Student: The target is mRNA interferase from Brevundimonas: MVQRGEIWWIKLDPTVGHKIRKTRPCVIVSPDAMNRSGASIIVPLTGGGAHRRFRVPASVQDKPGSAAVDQVRTVDHTRLGRRIGEADPRLLREVLAVLREMFED

The starting nanobody is: QVQLQESGGGLVQPGGSLRLSCIASGRTSSILVIGWFRQVPGKERTFVSGILLIRGSAYYVNSVKGRFTISRDRAKNTVYLQMNSLKPEDTAVYYCAALDLETLKMYWGQGTQVTVSS

Modelled complex:
Amino acid sequence: MVQRGEIWWIKLDPTVGHKIRKTRPCVIVSPDAMNRSGASIIVPLTGGGAHRRFRVPASVQDKPGSAAVDQVRTVDHTRLGRRIGEADPRLLREVLAVLREMFED
Amino acid sequence: QVQLQESGGGLVQPGGSLRLSCIASGRTSSILVIGWFRQVPGKERTFVSGILLIRGSAYYVNSVKGRFTISRDRAKNTVYLQMNSLKPEDTAVYYCAALDLETLKMYWGQGTQVTVSS
Repeated sequence: MVQRGEIWWIKLDPTVGHKIRKTRPCVIVSPDAMNRSGASIIVPLTGGGAHRRFRVPASVQDKPGSAAVDQVRTVDHTRLGRRIGEADPRLLREVLAVLREMFED
Repeated sequence: QVQLQESGGGLVQPGGSLRLSCIASGRTSSILVIGWFRQVPGKERTFVSGILLIRGSAYYVNSVKGRFTISRDRAKNTVYLQMNSLKPEDTAVYYCAALDLETLKMYWGQGTQVTVSS
């Protein structure tokens, strides 16, 4: 079903001060043992900001963008839309490295 | 590697409460999430609740929202699951689990039995 490294359209709640709910491509970073239980940890992909702190350059549907590691969150699978594809294994590794950097701060 | 020790399970009547504890020890510096899974005999473990350590944000599956609360005590390296309004369908072995970013593996405790019965 949902597997680590897949990219899915996911409905995200707005952050404080932002009113627009948005469906965004997101990378699944949780292990499959968690994914089988109906929830996943995800990192959203955005259309820009690759040089911003805690962002990793990424291609999103053949367009430049970034993985917003600073926006990591858990979502239930009722928020998942369609599967887009799979992330480059290098992208997944870099996302995890940035998560560790944020945690050690 | 991280080691996890659960406690707090037991027998309780419907509507009762229990608090589970999970003490993390060993190498904890790279743990992204600590959470709880539960397992009924003959079925796979299912995720119940987790806390993302870098943000302190909590997540719950729908069947336990409003009844269970996950929290942590950073000083004691302990994660708690407060389980209120318990139902017979909550009966299971509850496992603490941690995701380690350095090894990319889930690590598990030994499990603690929760039984909700009249």

Tutor: The effect of each substitution is inferred from modelled complexes, so structures and outcomes alike are computed, not measured.

Student: Numbering each chain sequentially, the first step makes I54N and Y59W in the nanobody's CDR2. How does it fare?

Tutor: It ranks worse, so the starting design remains the parent. The substitutions make one side chain polar and enlarge another, but neither design settles into a reliable pose, leaving no contacts to explain the difference.

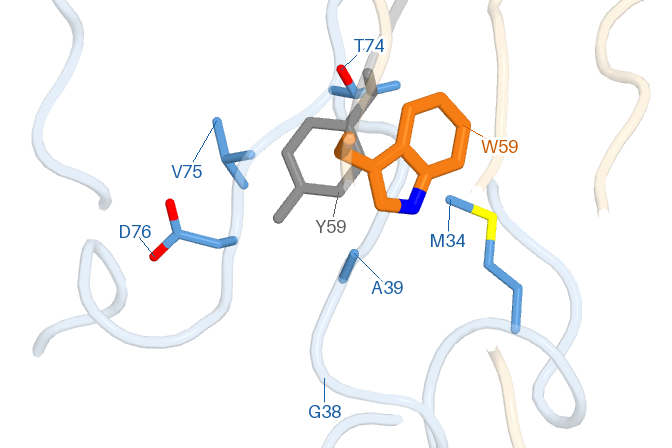
Y59W near target M34, T74 and D76, with the old side chain in gray, the new one in orange and target residues in blue. These views use one predicted model apiece and draw its polar contacts as dashes; the text counts only contacts that most of the models share.

Student: What about L53S, also in CDR2?

Tutor: It is expected to enhance affinity greatly, and it becomes the parent. Where the placement was uncertain, there is now a defined pose, with binder S53 against target F103. A small side chain may let the loop approach that ring more closely than leucine allows.

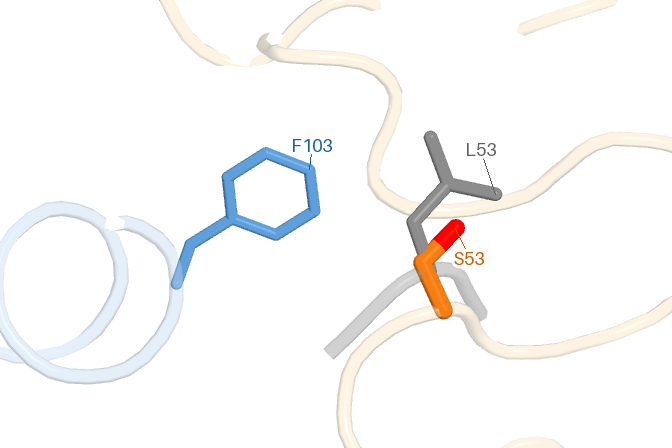
L53S beside target F103.

Student: And R55G, further along the loop?

Tutor: That is a large predicted loss. In the parent, R55 hydrogen-bonds to the backbone of target D70 and V72; with glycine, no dependable pose remains. Glycine both removes those bonds and makes the loop more flexible, and this step cannot tell which matters.

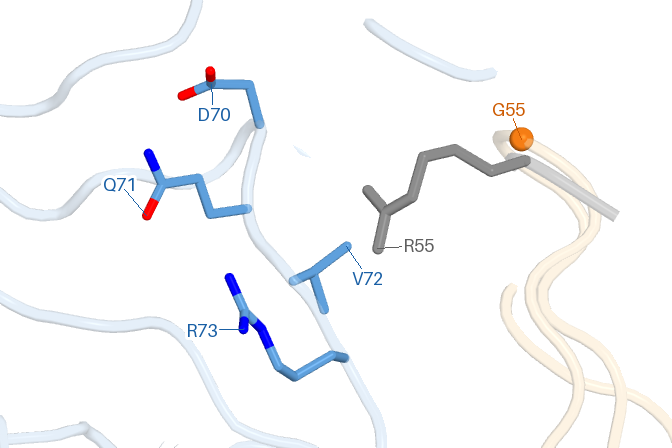
R55G near target D70, Q71, V72 and R73.

Student: What does S53W do?

Tutor: It ranks far worse, so serine stays. The contact between S53 and target F103 gives way to an uncertain placement of the whole nanobody. Tryptophan could in principle stack on phenylalanine, but its poor showing, like leucine's, suggests there is little room here.

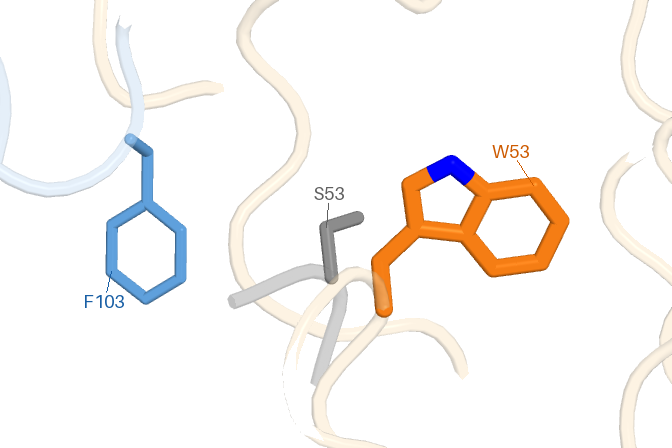
S53W next to target F103.

Student: How about L32W in CDR1?

Tutor: It is predicted to destabilize the complex severely. L32 rests on target I41, whereas tryptophan reaches V29, I41, V72, L99 and F103 on the target. Meanwhile, binder L52 loses its packing on target V72, and binder R55 loses its hydrogen bond to that residue. The big ring seems to make its own contacts at the expense of CDR2.

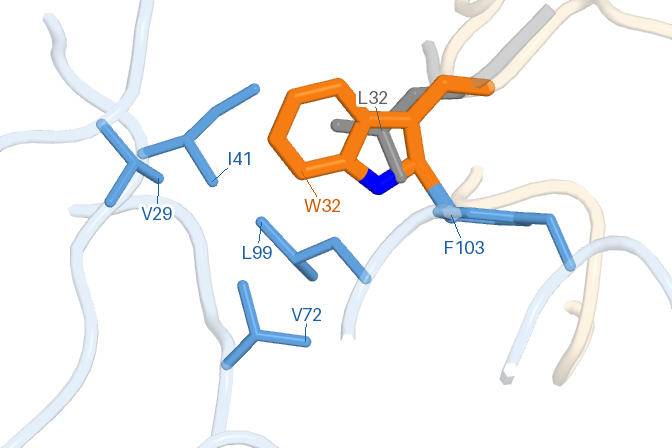
L32W among target V29, I41, V72, L99 and F103.

Student: What happens with Y59K in CDR2?

Tutor: It is expected to reduce affinity. Tyrosine lies against target T74, while lysine touches target G38 and forms a salt bridge with target D76. The pose shifts, taking binder L32 and V33 off target I41 and binder L52 off target V72. The new charge pair apparently does not repay the lost hydrophobic packing, and the parent is unchanged.

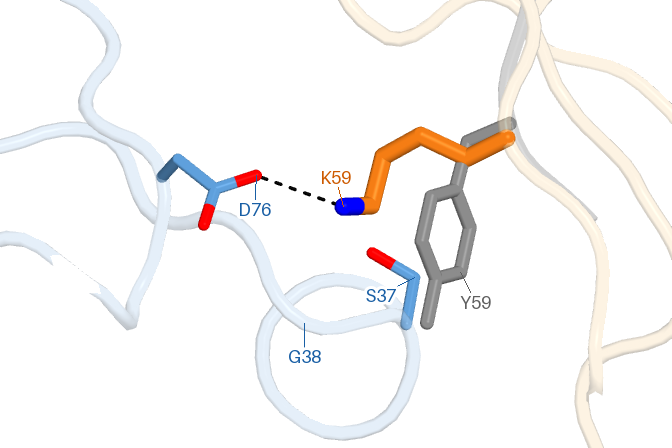
Y59K near target S37, G38 and D76, with the old binder laid onto the new pose.

Student: Next come L99F and E102R together, in CDR3.

Tutor: The pair is predicted to be advantageous, and both are carried forward. Binder L99 touches target P31; phenylalanine keeps that contact and extends to target I41. Binder E102 sits near the like charge of target E104, and arginine removes that pairing while only grazing target R100. Framework F37 also gains contact with target M34. Fuller packing, reduced repulsion or both could be responsible.

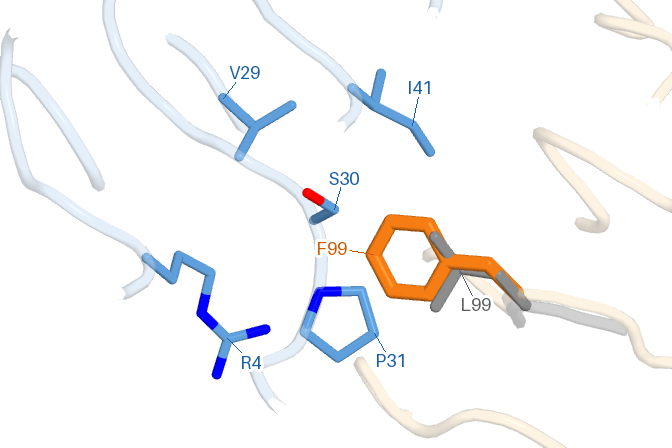
L99F near target V29, P31 and I41.

Student: What if S53L and F99L restore two of the original residues?

Tutor: That ranks far worse. Leucine at binder position 53 loses serine's contact with target F103 and finds no lasting replacement. At position 99, leucine keeps target P31 but no longer reaches I41. The result fits the earlier preference for serine at 53, though the two substitutions are not separated here.

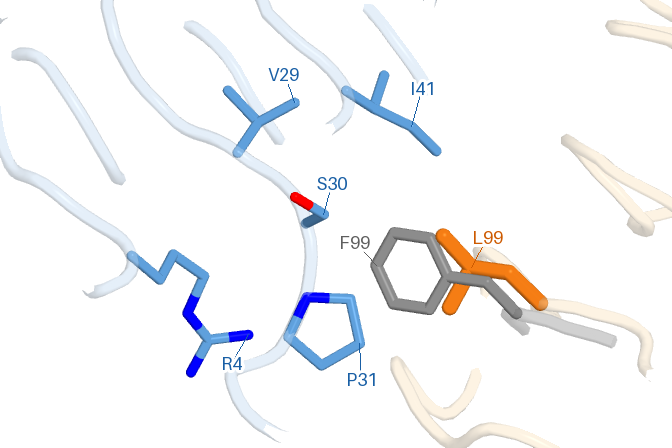
F99L near target V29, P31 and I41.

Student: And F99K by itself?

Tutor: It is predicted to be highly damaging. Binder F99 covers target P31 and I41, and with lysine the complex has no well-defined arrangement. These are nonpolar neighbors, so the likely problem is placing a charge where it must give up water for little in return.

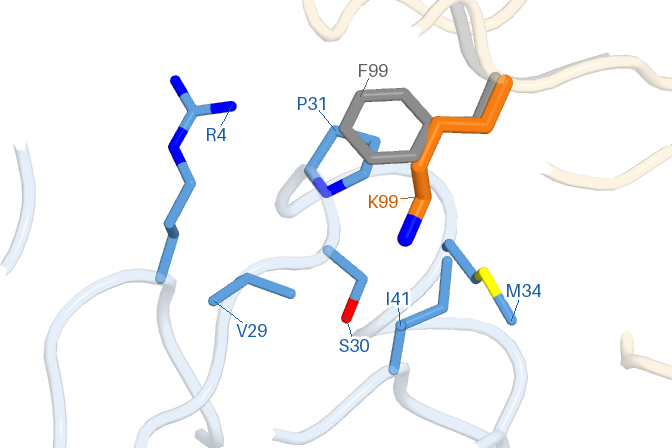
F99K near target P31, M34 and I41, with the variant laid onto the earlier design's pose.

Student: How do I54V and Y59T fare in CDR2?

Tutor: They are predicted to be tolerated, with no real gain, so the parent stays. Binder I54 touches target M102 and F103, while the shorter valine keeps only F103. Threonine preserves tyrosine's packing on target T74 and adds a hydrogen bond to its backbone, and binder M106 picks up target M34. Small gains and losses may cancel. At least in this pairing, position 59 needs no aromatic ring.

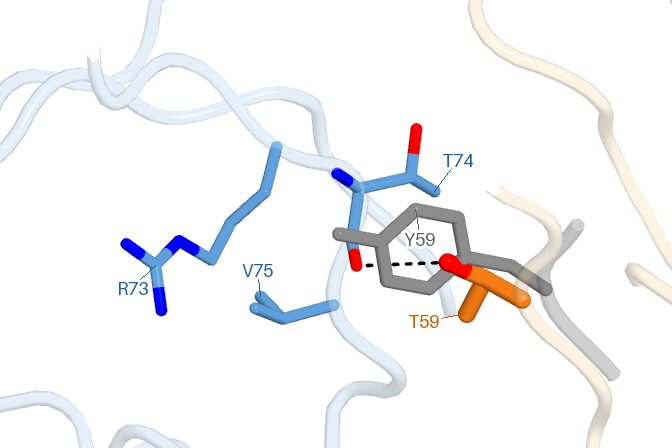
Y59T beside target R73, T74 and V75.

Student: What about L32A in CDR1 with F99E in CDR3?

Tutor: Together they are expected to reduce affinity sharply. In the parent, L32 contacts target I41 and F103, and F99 contacts target P31 and I41; the variant cannot be placed with any certainty. Shrinking one side chain and charging the other plausibly strips the hydrophobic cover from I41, although each one's share is unknown.

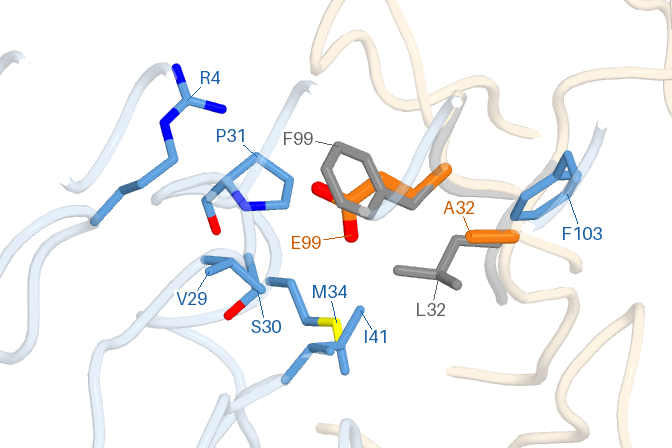
F99E and L32A near target P31, I41 and F103, with the variant laid onto the earlier design's pose.

Student: What does V33F do in CDR1?

Tutor: It is predicted to stabilize the complex, and it joins the parent. Valine touches target I41, and phenylalanine spans both I41 and M34. Target M34 also gains binder M106 as a partner while losing framework F47. Methionine packs well against aromatic rings, and there seems to be space for one here, unlike the tryptophan tried next door at binder position 32.

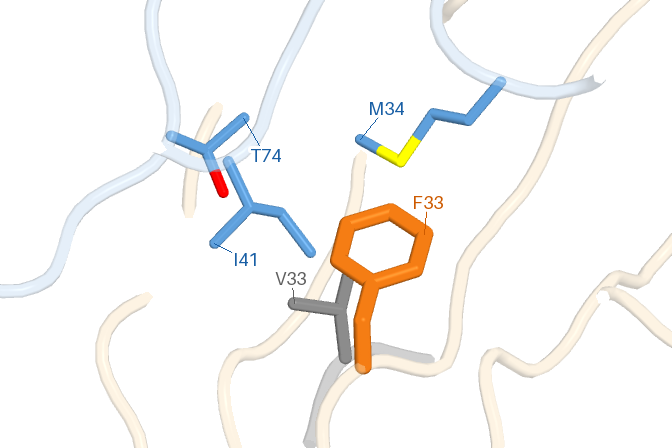
V33F beside target M34, I41 and T74.

Student: The next step combines L32Y, S53N, Y59A and L101N, across all three CDRs.

Tutor: The combination is a large predicted loss. Binder Y32 adds target L99 to leucine's contacts with I41 and F103, and binder N53 still touches target F103. Binder A59 keeps target T74 but loses R73. Binder L101 packs against target L99, R100 and F103 and makes a backbone hydrogen bond to R100; asparagine retains only the R100 packing.

Elsewhere, hydrogen bonds from binder R55 to target V72 and from binder L104 to target R4 disappear. Thinner packing at 101 and crowding at 32 are both plausible causes, but neither is isolated.

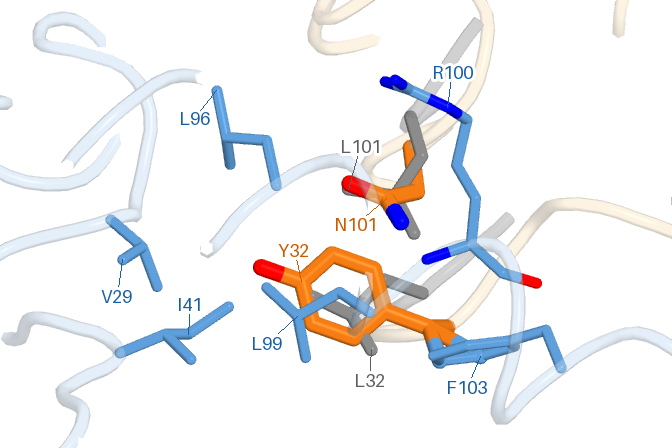
L101N and L32Y near target I41, L99, R100 and F103.

Student: What happens with R55A in CDR2?

Tutor: It ranks about level with the parent, which keeps arginine. Alanine gives up the hydrogen bonds to the backbone of target D70 and V72 and makes no persistent contact, so those bonds look dispensable here. The earlier loss with glycine may reflect loop flexibility, or an earlier parent with less support elsewhere.

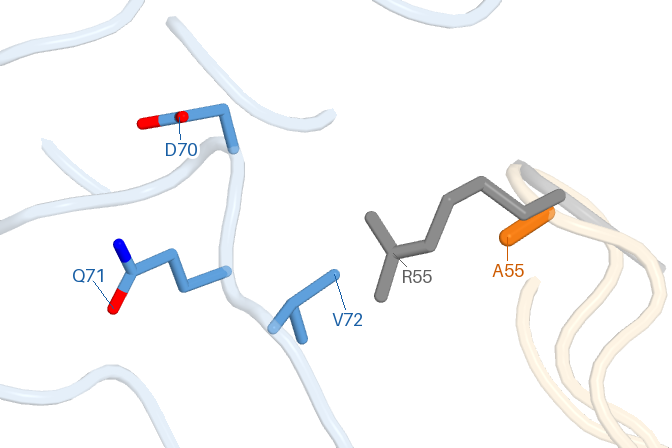
R55A near target D70, Q71 and V72.

Student: And A58T, in the same loop?

Tutor: It is predicted to be neutral and is not adopted. Neither alanine nor threonine holds a contact with the target, so the extra methyl and hydroxyl groups probably have nothing there to engage.

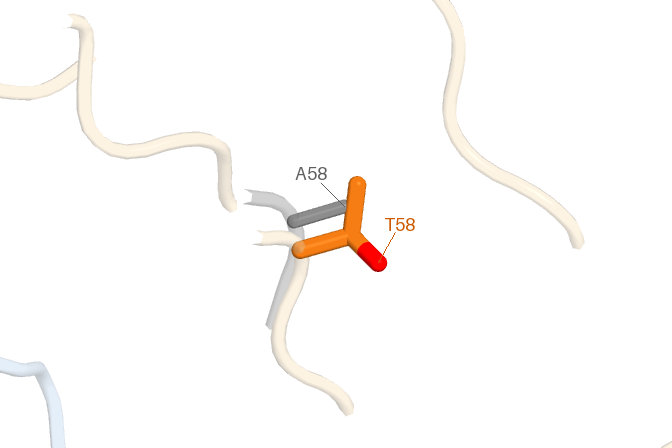
A58T, with no target residue close enough to be drawn.

Student: What about S30F in CDR1, G56D and A58T in CDR2, and L104D in CDR3?

Tutor: This set is expected to enhance affinity, and all four enter the parent. Binder S30 only brushes target F103, whereas phenylalanine lies against both R100 and F103. Binder L104 packs on target L96 and hydrogen-bonds through its backbone to target R4; aspartate trades these for a salt bridge with R4. Binder M106 also gains target A33.

Positions 56 and 58 stay clear of the target before and after. The new ring and charge pair are the visible candidates, but neither can be credited alone.

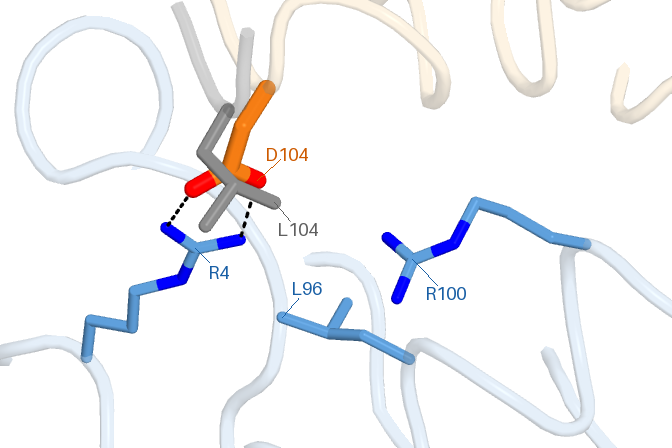
L104D near target R4, L96 and R100.

Student: How do F30S in CDR1 and F99L in CDR3 fare together?

Tutor: Predicted affinity is essentially unchanged, so the parent stands. Binder S30 loses target R100 and just skims F103, while binder L99 keeps target P31 without I41. Binder F33, L101 and M106 lose target I41, L99 and P31 respectively, and framework W108 gains target S37.

The contacts do not explain why so much lost packing costs so little. Evidently neither ring is essential in this background, which hints that D104 matters in the previous step and S53L in the earlier double reversal.

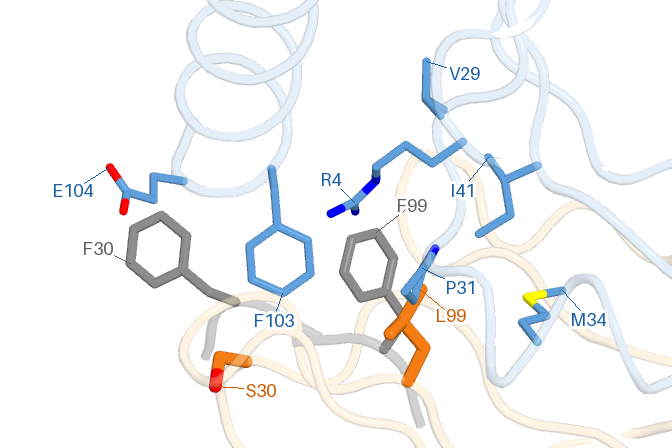
F99L and F30S near target P31, I41 and F103.

Student: Which design ranks best overall?

Tutor: The current parent, carrying S30F, V33F, L53S, G56D, A58T, L99F, E102R and L104D. It ranks far better than the start and has a confidently predicted interface.

Its sequence is: QVQLQESGGGLVQPGGSLRLSCIASGRTSFILFIGWFRQVPGKERTFVSGILSIRDSTYYVNSVKGRFTISRDRAKNTVYLQMNSLKPEDTAVYYCAAFDLRTDKMYWGQGTQVTVSS

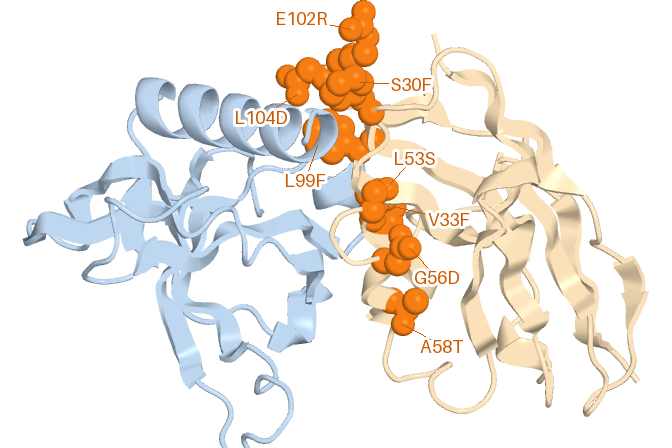
The whole final complex, with the target in pale blue, the binder in pale orange and the side chains that differ from the start as orange spheres.

Student: So what does this target want from a binder?

Tutor: The predictions favor well-fitted hydrophobic cover over target P31, M34, I41, V72 and F103. On the binder, that means leucine at 32, phenylalanine at 33 and a nonpolar residue at 99, either phenylalanine or, in the best design's background, leucine. Binder L52, I54 and L101 extend that cover, and a small serine at 53 is strongly preferred beside target F103.

Around this core, the favored designs keep binder position 59 against target T74, place an aspartate at 104 opposite target R4 and avoid an acid at 102 near target E104, though both charge substitutions appear only in combinations. Binder position 58 accepts alanine or threonine, and 55 tolerates alanine.

The predictions disfavor bulk at binder position 53, tryptophan at 32, a charge at 99, lysine at 59 and, at least in an early parent, glycine at 55. An added contact or salt bridge appears to be a poor trade when it displaces the surrounding hydrophobic packing.